Client: The target is a DUF2267 domain-containing protein from Micromonosporaceae: MDDNTRFLKSILQQNWEAYDALLAEFESQGKGTPTAIIGFAFNLAVHRRFGQRRNMDEIIQFVADARTFLSEGRDLPAREAEALICATLDLDAPDVAETVDRLDIGTITEIEGQLLFKLIADEGMSEQQLNDFLAQAEALAAQWQSGATS

The starting design is a 94-residue minibinder: GIANLRLQIYTLIIVIVDLIQEGGPRMEEIRKELEAIIKAYEEEKAKAKDDEEMRAVLLKYIEKLRVFNGKANKKLKEVKAEEAAESGVEPANN

Predicted starting complex, target first:
Amino acid sequence: MDDNTRFLKSILQQNWEAYDALLAEFESQGKGTPTAIIGFAFNLAVHRRFGQRRNMDEIIQFVADARTFLSEGRDLPAREAEALICATLDLDAPDVAETVDRLDIGTITEIEGQLLFKLIADEGMSEQQLNDFLAQAEALAAQWQSGATS
Amino acid sequence: GIANLRLQIYTLIIVIVDLIQEGGPRMEEIRKELEAIIKAYEEEKAKAKDDEEMRAVLLKYIEKLRVFNGKANKKLKEVKAEEAAESGVEPANN
């Protein structure tokens, strides 16, 4: 498990000691914090939760639940969160393309990170299950970072 | 659909940004080239009149970004090899 994936794991487990240590390590190397791993983990988690049913009502309810559950959930924009899930699943819903098109990279990353936290919390994973999930996200990120097309 | 293709563009951009951050200042040329690709993408996207034109732009720039990702990876490997040779330590990301 590389440091980018360990950083995401620290956030998902709320392990702030590991988070602080990794953040300090990135700063000592003159690096920013990683963002790509969040996107790949989000993609995997969305497909695990919704991939078989692709039910818009369930997506709406999930986002409403996330807004209640998360510490900063009242600031989670519901329409944008729903649109990102729909786009990930390649669902045809009104205004999804327009809504996604208006979001900048930072906003997408923030929303996906918040939703990812809720998705993982709902899964109720053991430590080994979380490690296996993150290994899959890491493998996807590595595939895209290697420049291989598929 | 178009929204999914838009997210693929986003994914490729953040992958390349992470490569640039990993390589540090020696990746500056790559960063500037990425900015130019993004600018060209936004300009062509603004000209698309319908979904058919938009899909063509998105597919074109997905391919351009995939090719550029290969270039960014190659440069990162070169940067890591240069840093290892200067310090006598193997690159952290082989």

Where does it sit?

Consultant: Its first helix lies across target helices bearing Ala36, Phe40, Ala87, Ala97, Ile105 and Trp144, and reaches neighbouring loops. The structures and binding outcomes are predictions, with no measurements behind them. Mutated residues are always the binder's, and the partners they touch are the target's.

Client: Asp18 hydrogen-bonds to Thr35 and the backbone of Thr35 and Ala36; Gln21 grazes the Lys31 loop. Does mutating aspartate 18 to tyrosine and glutamine 21 to serine reduce the hold?

Consultant: Yes, the predicted hold is greatly reduced. Tyr18 instead meets the target's Asn4 and Gln145, while Ser21 stays peripheral. Losing aspartate's hydrogen bonds is the likely cost.

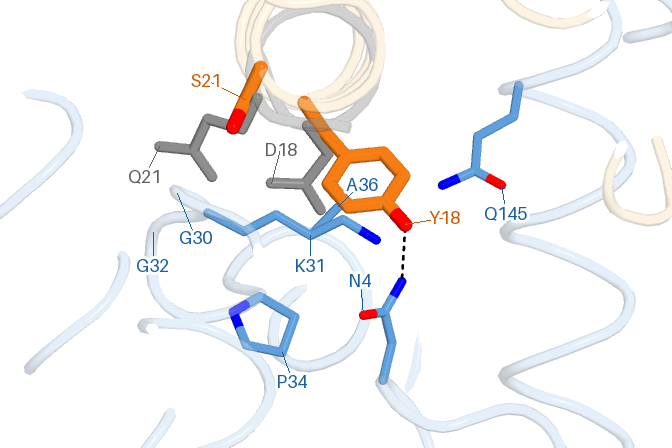
Aspartate 18 to tyrosine and glutamine 21 to serine near target Asn4, Lys31 and Ala36, with old side chains gray, new ones orange and target residues blue. Throughout, dashed lines are the polar contacts of just the one model drawn; the text counts only contacts that most of the models share.

Client: Ile14 rests against Ala36, and Leu19 brushes Gln145. Does isoleucine 14 to glutamine, with leucine 19 to arginine, improve recognition?

Consultant: No, predicted recognition worsens. Gln14 adds Ile105 and a Thr109 hydrogen bond, and Arg19 meets Gln145, but binder Glu22 loses its Lys31 salt bridge. Burying polar glutamine may also be costly.

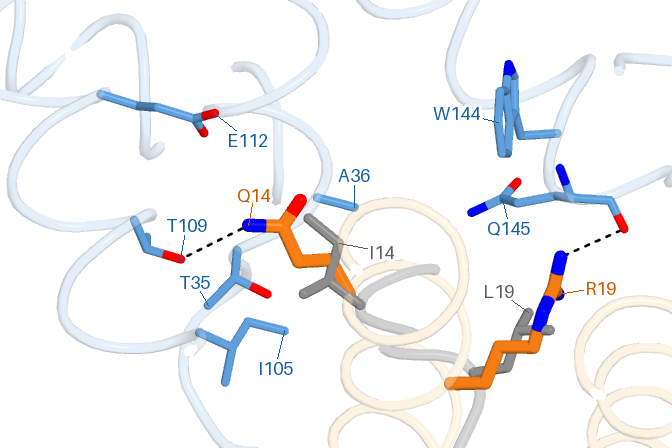
Isoleucine 14 to glutamine and leucine 19 to arginine, near target Ala36, Thr109 and Gln145.

Client: Ala3 nestles among Ala87, Val96 and Ala97; Asn69 hydrogen-bonds to Trp144's backbone. Might alanine 3 to glutamate, with asparagine 69 to aspartate, bind more poorly?

Consultant: Yes, far poorer binding is expected. No reliable placement emerges, though a charge plausibly suits that nonpolar niche badly.

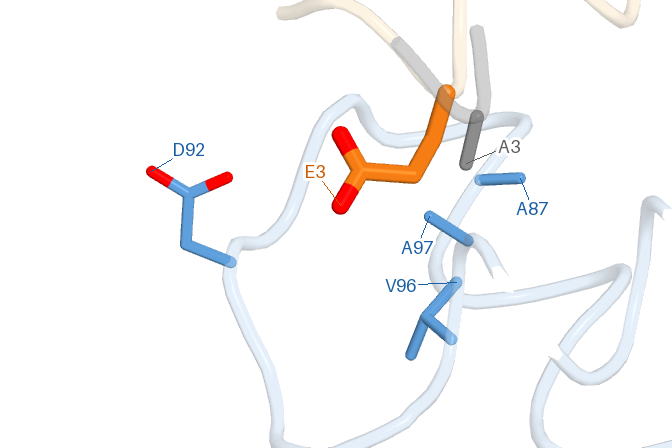
Alanine 3 to glutamate, near target Ala87, Val96 and Ala97.

Client: Arg6 touches Val100 and salt-bridges Asp101; Leu12 meets Trp144. Would arginine 6 to leucine and leucine 12 to tyrosine loosen the hold?

Consultant: No, the modelled hold tightens, making this variant the baseline. Leu6 lies against Ala97, Val100 and Asp101, and Tyr12 against Trp144, which binder Gln8 now touches too. Better packing may outweigh the lost salt bridge, but neither mutation is isolated.

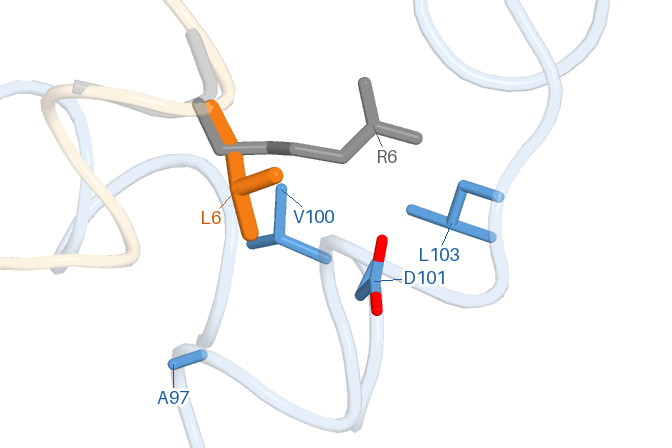
Arginine 6 to leucine, near target Ala97, Val100 and Asp101.

Client: With Ala3 in its niche and Tyr12 on Trp144, is binding worse or better with alanine 3 to serine and tyrosine 12 to lysine?

Consultant: Neither; predicted binding is similar, so the baseline stays. Both keep their partners, probably because serine is small and lysine's hydrocarbon stretch can lie against a ring.

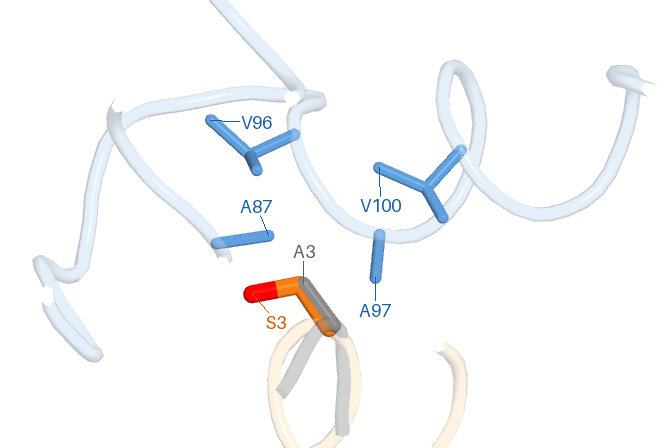
Alanine 3 to serine, near target Ala87, Val96 and Ala97.

Client: Ala3 has the same neighbours, and Asn69 now bonds to Gln145's backbone. Do alanine 3 to tryptophan and asparagine 69 to serine leave binding intact?

Consultant: No, they severely impair computed binding. Trp3 spreads onto Asp90, Leu91 and Asp92, Ser69 bonds to Trp144's backbone, and binder Ile2 loses Ala97. Despite its extra contacts, the large ring may prevent close seating.

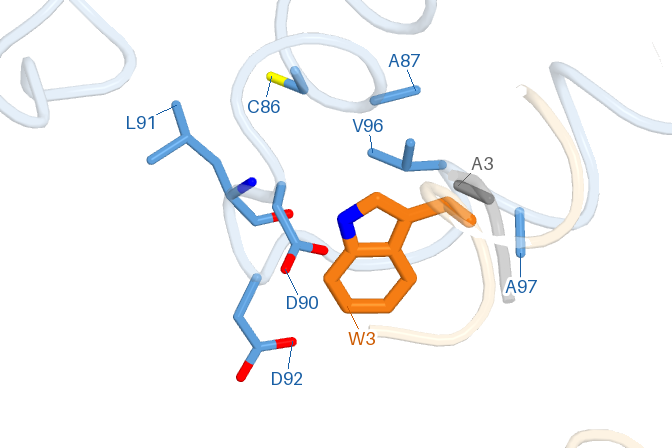
Alanine 3 to tryptophan, near target Ala87, Leu91 and Val96.

Client: Lys45 salt-bridges Asp101. Does lysine 45 to asparagine, with alanine 3 to methionine in the Ala87 niche, reduce the hold?

Consultant: Yes, the predicted hold drops sharply. The binder cannot be placed with confidence, so crowding at position 3 and a missing salt bridge are only possible explanations.

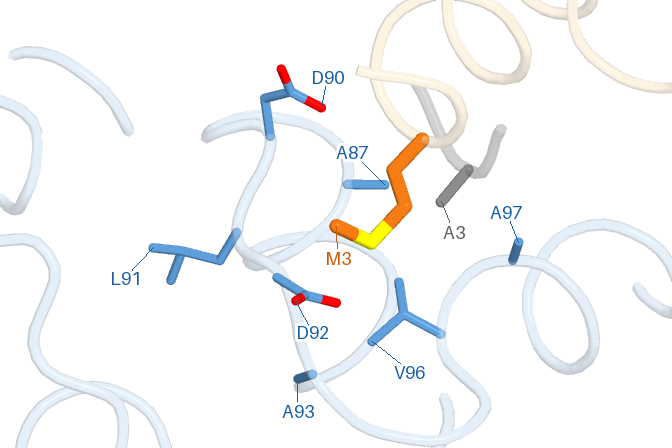
Alanine 3 to methionine, near target Ala87, Val96 and Ala97.

Client: Leu19 skims Gln145, and Glu22 pairs with Lys31. Do leucine 19 to phenylalanine and glutamate 22 to arginine improve recognition?

Consultant: No, modelled recognition is essentially unaffected. Phe19 leans on Gln145, and Arg22 salt-bridges the target's Asp2, perhaps replacing one charge pair with another.

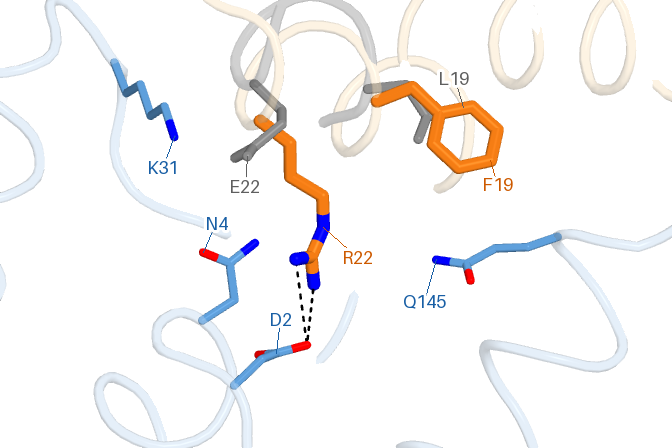
Leucine 19 to phenylalanine and glutamate 22 to arginine, near target Asp2, Lys31 and Gln145.

Client: Loop residue Asp50 has no lasting partner, while Asn69 bonds to Gln145's backbone. Might aspartate 50 to asparagine, with asparagine 69 to serine, bind more poorly?

Consultant: No, it is expected to bind better and becomes the baseline. Ser69 bonds to Trp144's backbone, and binder Val15 and Leu19 gain packing in that region. Serine may allow a closer fit, though Asn50, still without a partner, could contribute by removing a charge.

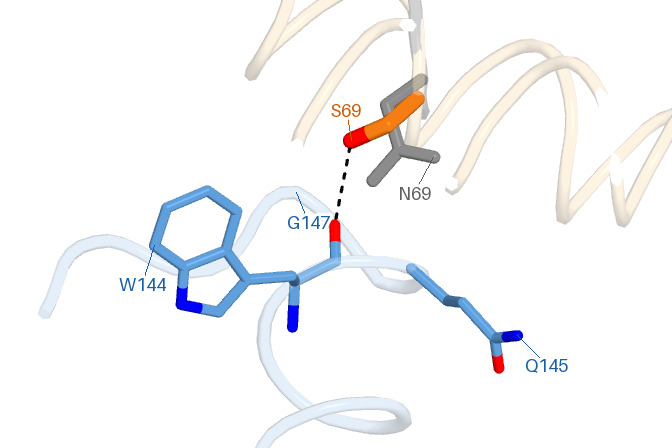
Asparagine 69 to serine, near target Trp144 and Gln145.

Client: Leu6 touches Ala97 and Asp101, and Ile13 touches Ile105. Would leucine 6 to tyrosine and isoleucine 13 to valine loosen the hold?

Consultant: No, the predicted hold is about the same. Both retain their partners, suggesting some latitude in size.

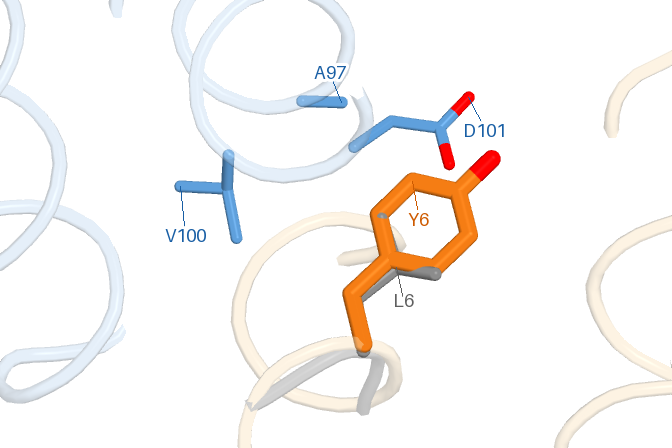
Leucine 6 to tyrosine, near target Ala97 and Asp101.

Client: Tyr12 meets Trp144; Arg66 bonds to Gly147's backbone and touches Thr149. Is binding worse or better with tyrosine 12 to methionine and arginine 66 to alanine?

Consultant: Worse, by prediction. Met12 keeps Trp144, but Ala66 makes no steady contact, so releasing the target's tail is the likelier cause.

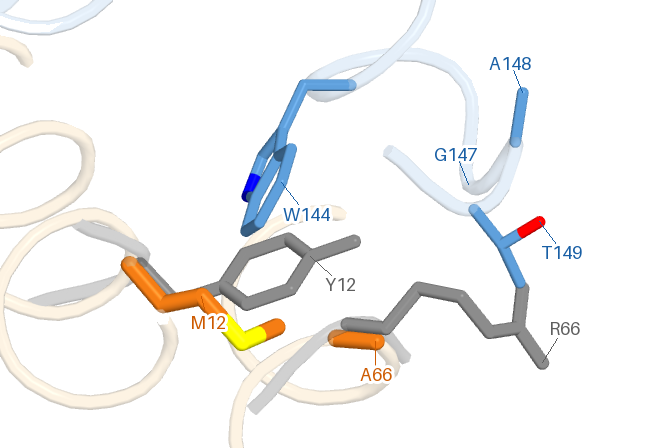
Tyrosine 12 to methionine and arginine 66 to alanine, near target Trp144, Gly147 and Thr149.

Client: Ser69 bonds to Trp144's backbone, and Asn73 rests on Gln145. Do serine 69 to lysine and asparagine 73 to lysine leave binding intact?

Consultant: No, computed binding suffers greatly. Lys69 keeps the bond, but Lys73 hardly reaches Gln145 and the binder shifts, shedding first-helix contacts. Two long, positive side chains may fit poorly here.

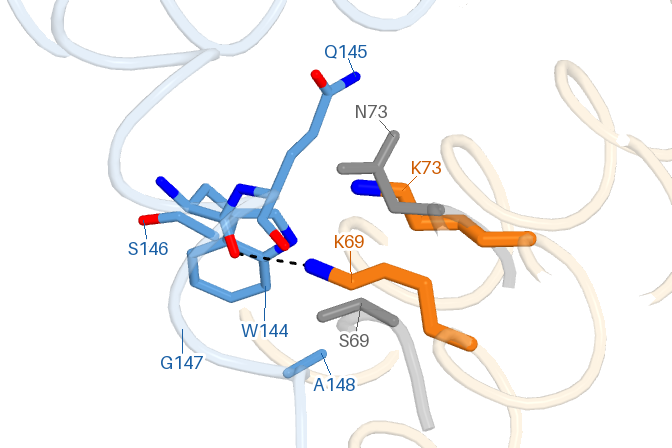
Serine 69 and asparagine 73 to lysine, near target Trp144 and Gln145.

Client: Glu22 pairs with Lys31, and Arg66 holds Gly147 and Thr149. Do glutamate 22 to valine and arginine 66 to methionine reduce the hold?

Consultant: Yes, the modelled hold is reduced. Val22 loses the salt bridge; Met66 touches Gly147 and bonds backbone to backbone with Ala148. Since methionine cannot replace arginine's side-chain hydrogen bonding, either mutation could matter.

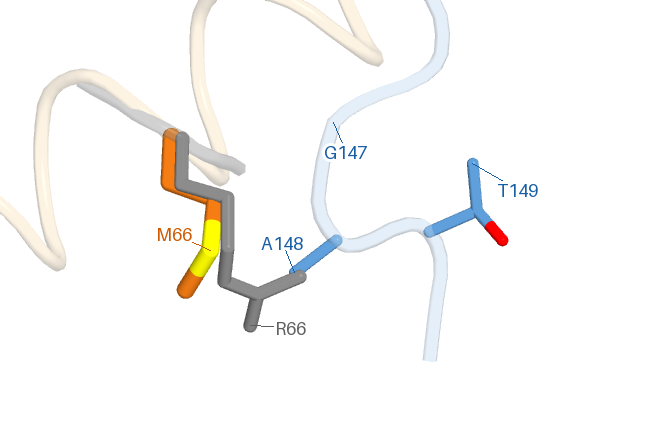
Arginine 66 to methionine, near target Gly147, Ala148 and Thr149.

Client: Leu6 lies against Ala97 and Asp101, and Gln8 against Trp144. Do leucine 6 to arginine and glutamine 8 to isoleucine improve recognition?

Consultant: No, predicted recognition worsens. Arg6 regains the Asp101 salt bridge but loses Ala97, while Ile8 keeps Trp144. This again suggests that packing matters more than charge at position 6.

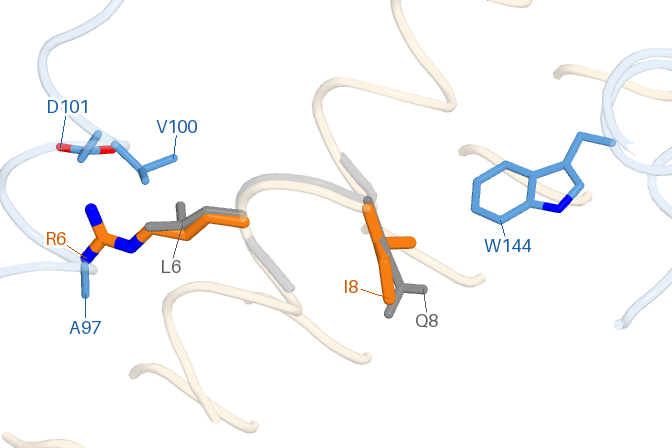
Leucine 6 to arginine and glutamine 8 to isoleucine, near target Ala97, Asp101 and Trp144.

Client: Asp18 bonds to Thr35 and Ala36, and Glu22 pairs with Lys31. Might aspartate 18 to isoleucine, with glutamate 22 to tryptophan, bind more poorly?

Consultant: Yes, much poorer binding is expected. Ile18 touches Ala36 and Trp22 touches Lys31, but packing apparently cannot replace the polar bonds.

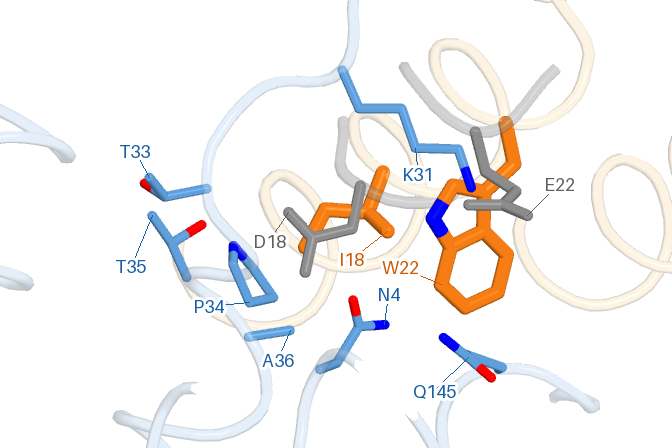
Aspartate 18 to isoleucine and glutamate 22 to tryptophan, near target Lys31, Thr35 and Ala36.

Client: Binder Asn4 bonds to Ala87's backbone and touches Asp90. Would asparagine 4 to threonine, with aspartate 18 to leucine at Thr35 and Ala36, loosen the hold?

Consultant: Yes, the predicted hold loosens greatly. Thr4 bonds to both Ala87 and Asp90, whereas Leu18 merely touches Ala36, again implicating the missing hydrogen bonds.

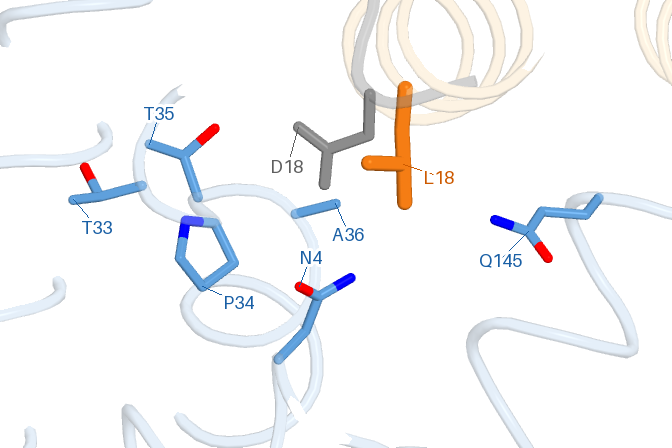
Aspartate 18 to leucine, near target Thr35 and Ala36.

Client: Do aspartate 18 to asparagine, at those same hydrogen bonds, and glutamate 22 to tyrosine, at the Lys31 salt bridge, leave binding intact?

Consultant: Yes, computed binding is essentially untouched. Asn18 preserves the bonds, while Tyr22 has no stable partner. Position 18 seems to need hydrogen bonding more than charge, and the salt bridge looks dispensable.

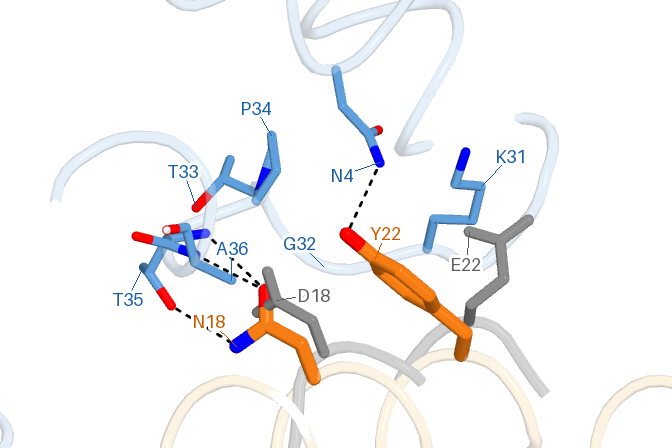
Aspartate 18 to asparagine and glutamate 22 to tyrosine, near target Lys31, Thr35 and Ala36.

Client: Binder Asn4 bonds to Ala87; Tyr10 touches Val100, Ile105 and Ile108 and bonds to the backbone of Asp101 and Leu103. Is binding worse or better with asparagine 4 to leucine and tyrosine 10 to valine?

Consultant: Neither; the prediction hardly changes. Leu4 touches Asp90, and Val10 keeps Ile105 and Ile108. The hydrogen bonds vanish, and the contacts do not explain why that costs so little.

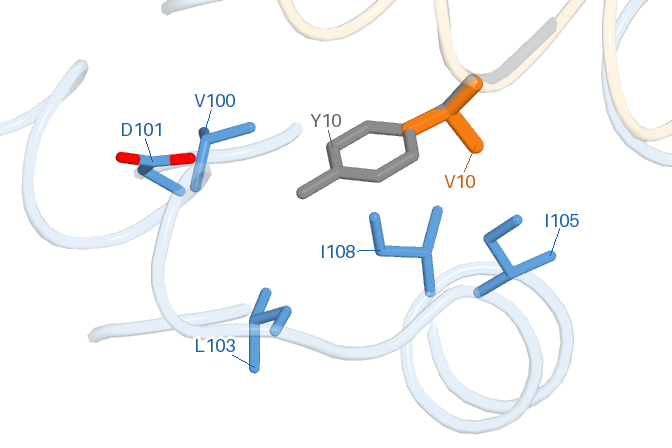
Tyrosine 10 to valine, near target Val100, Ile105 and Ile108.

Client: Which variant is best overall?

Consultant: The baseline carrying arginine 6 to leucine, leucine 12 to tyrosine, aspartate 50 to asparagine and asparagine 69 to serine: GIANLLLQIYTYIIVIVDLIQEGGPRMEEIRKELEAIIKAYEEEKAKAKNDEEMRAVLLKYIEKLRVFSGKANKKLKEVKAEEAAESGVEPANN

It is predicted to bind far better than the start, with a confidently modelled interface.

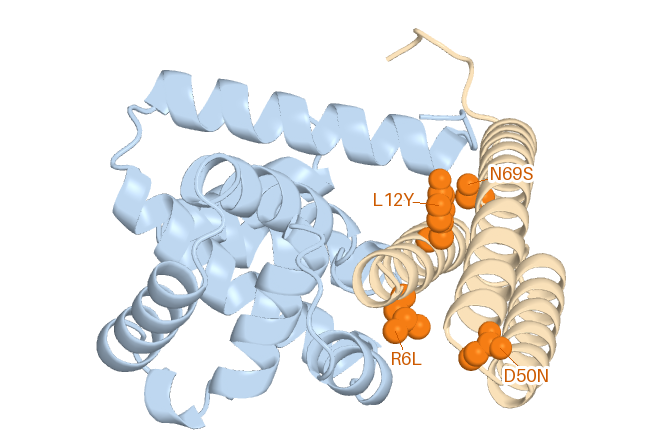
The final complex, with the target pale blue, the binder pale orange and side chains that differ from the start as orange spheres.

Client: What does this target want from a binder?

Consultant: On the binder's first helix, the predictions favor a small residue at 3, alanine or serine, and aspartate or asparagine at 18 to bond with target Thr35 and Ala36. Between them, they favor uncharged packing at 6, probably a nonpolar residue at 14, and contact with target Trp144. On the third helix, they favor arginine at 66 and compact polar residues at 69 and 73. Positions 4, 10, 12, 13 and 22 appear more forgiving.

Because the mutations come in pairs, these preferences are inferences. The predictions argue against bulk or charge at 3, arginine at 6, hydrophobic or aromatic residues at 18, and paired lysines at 69 and 73.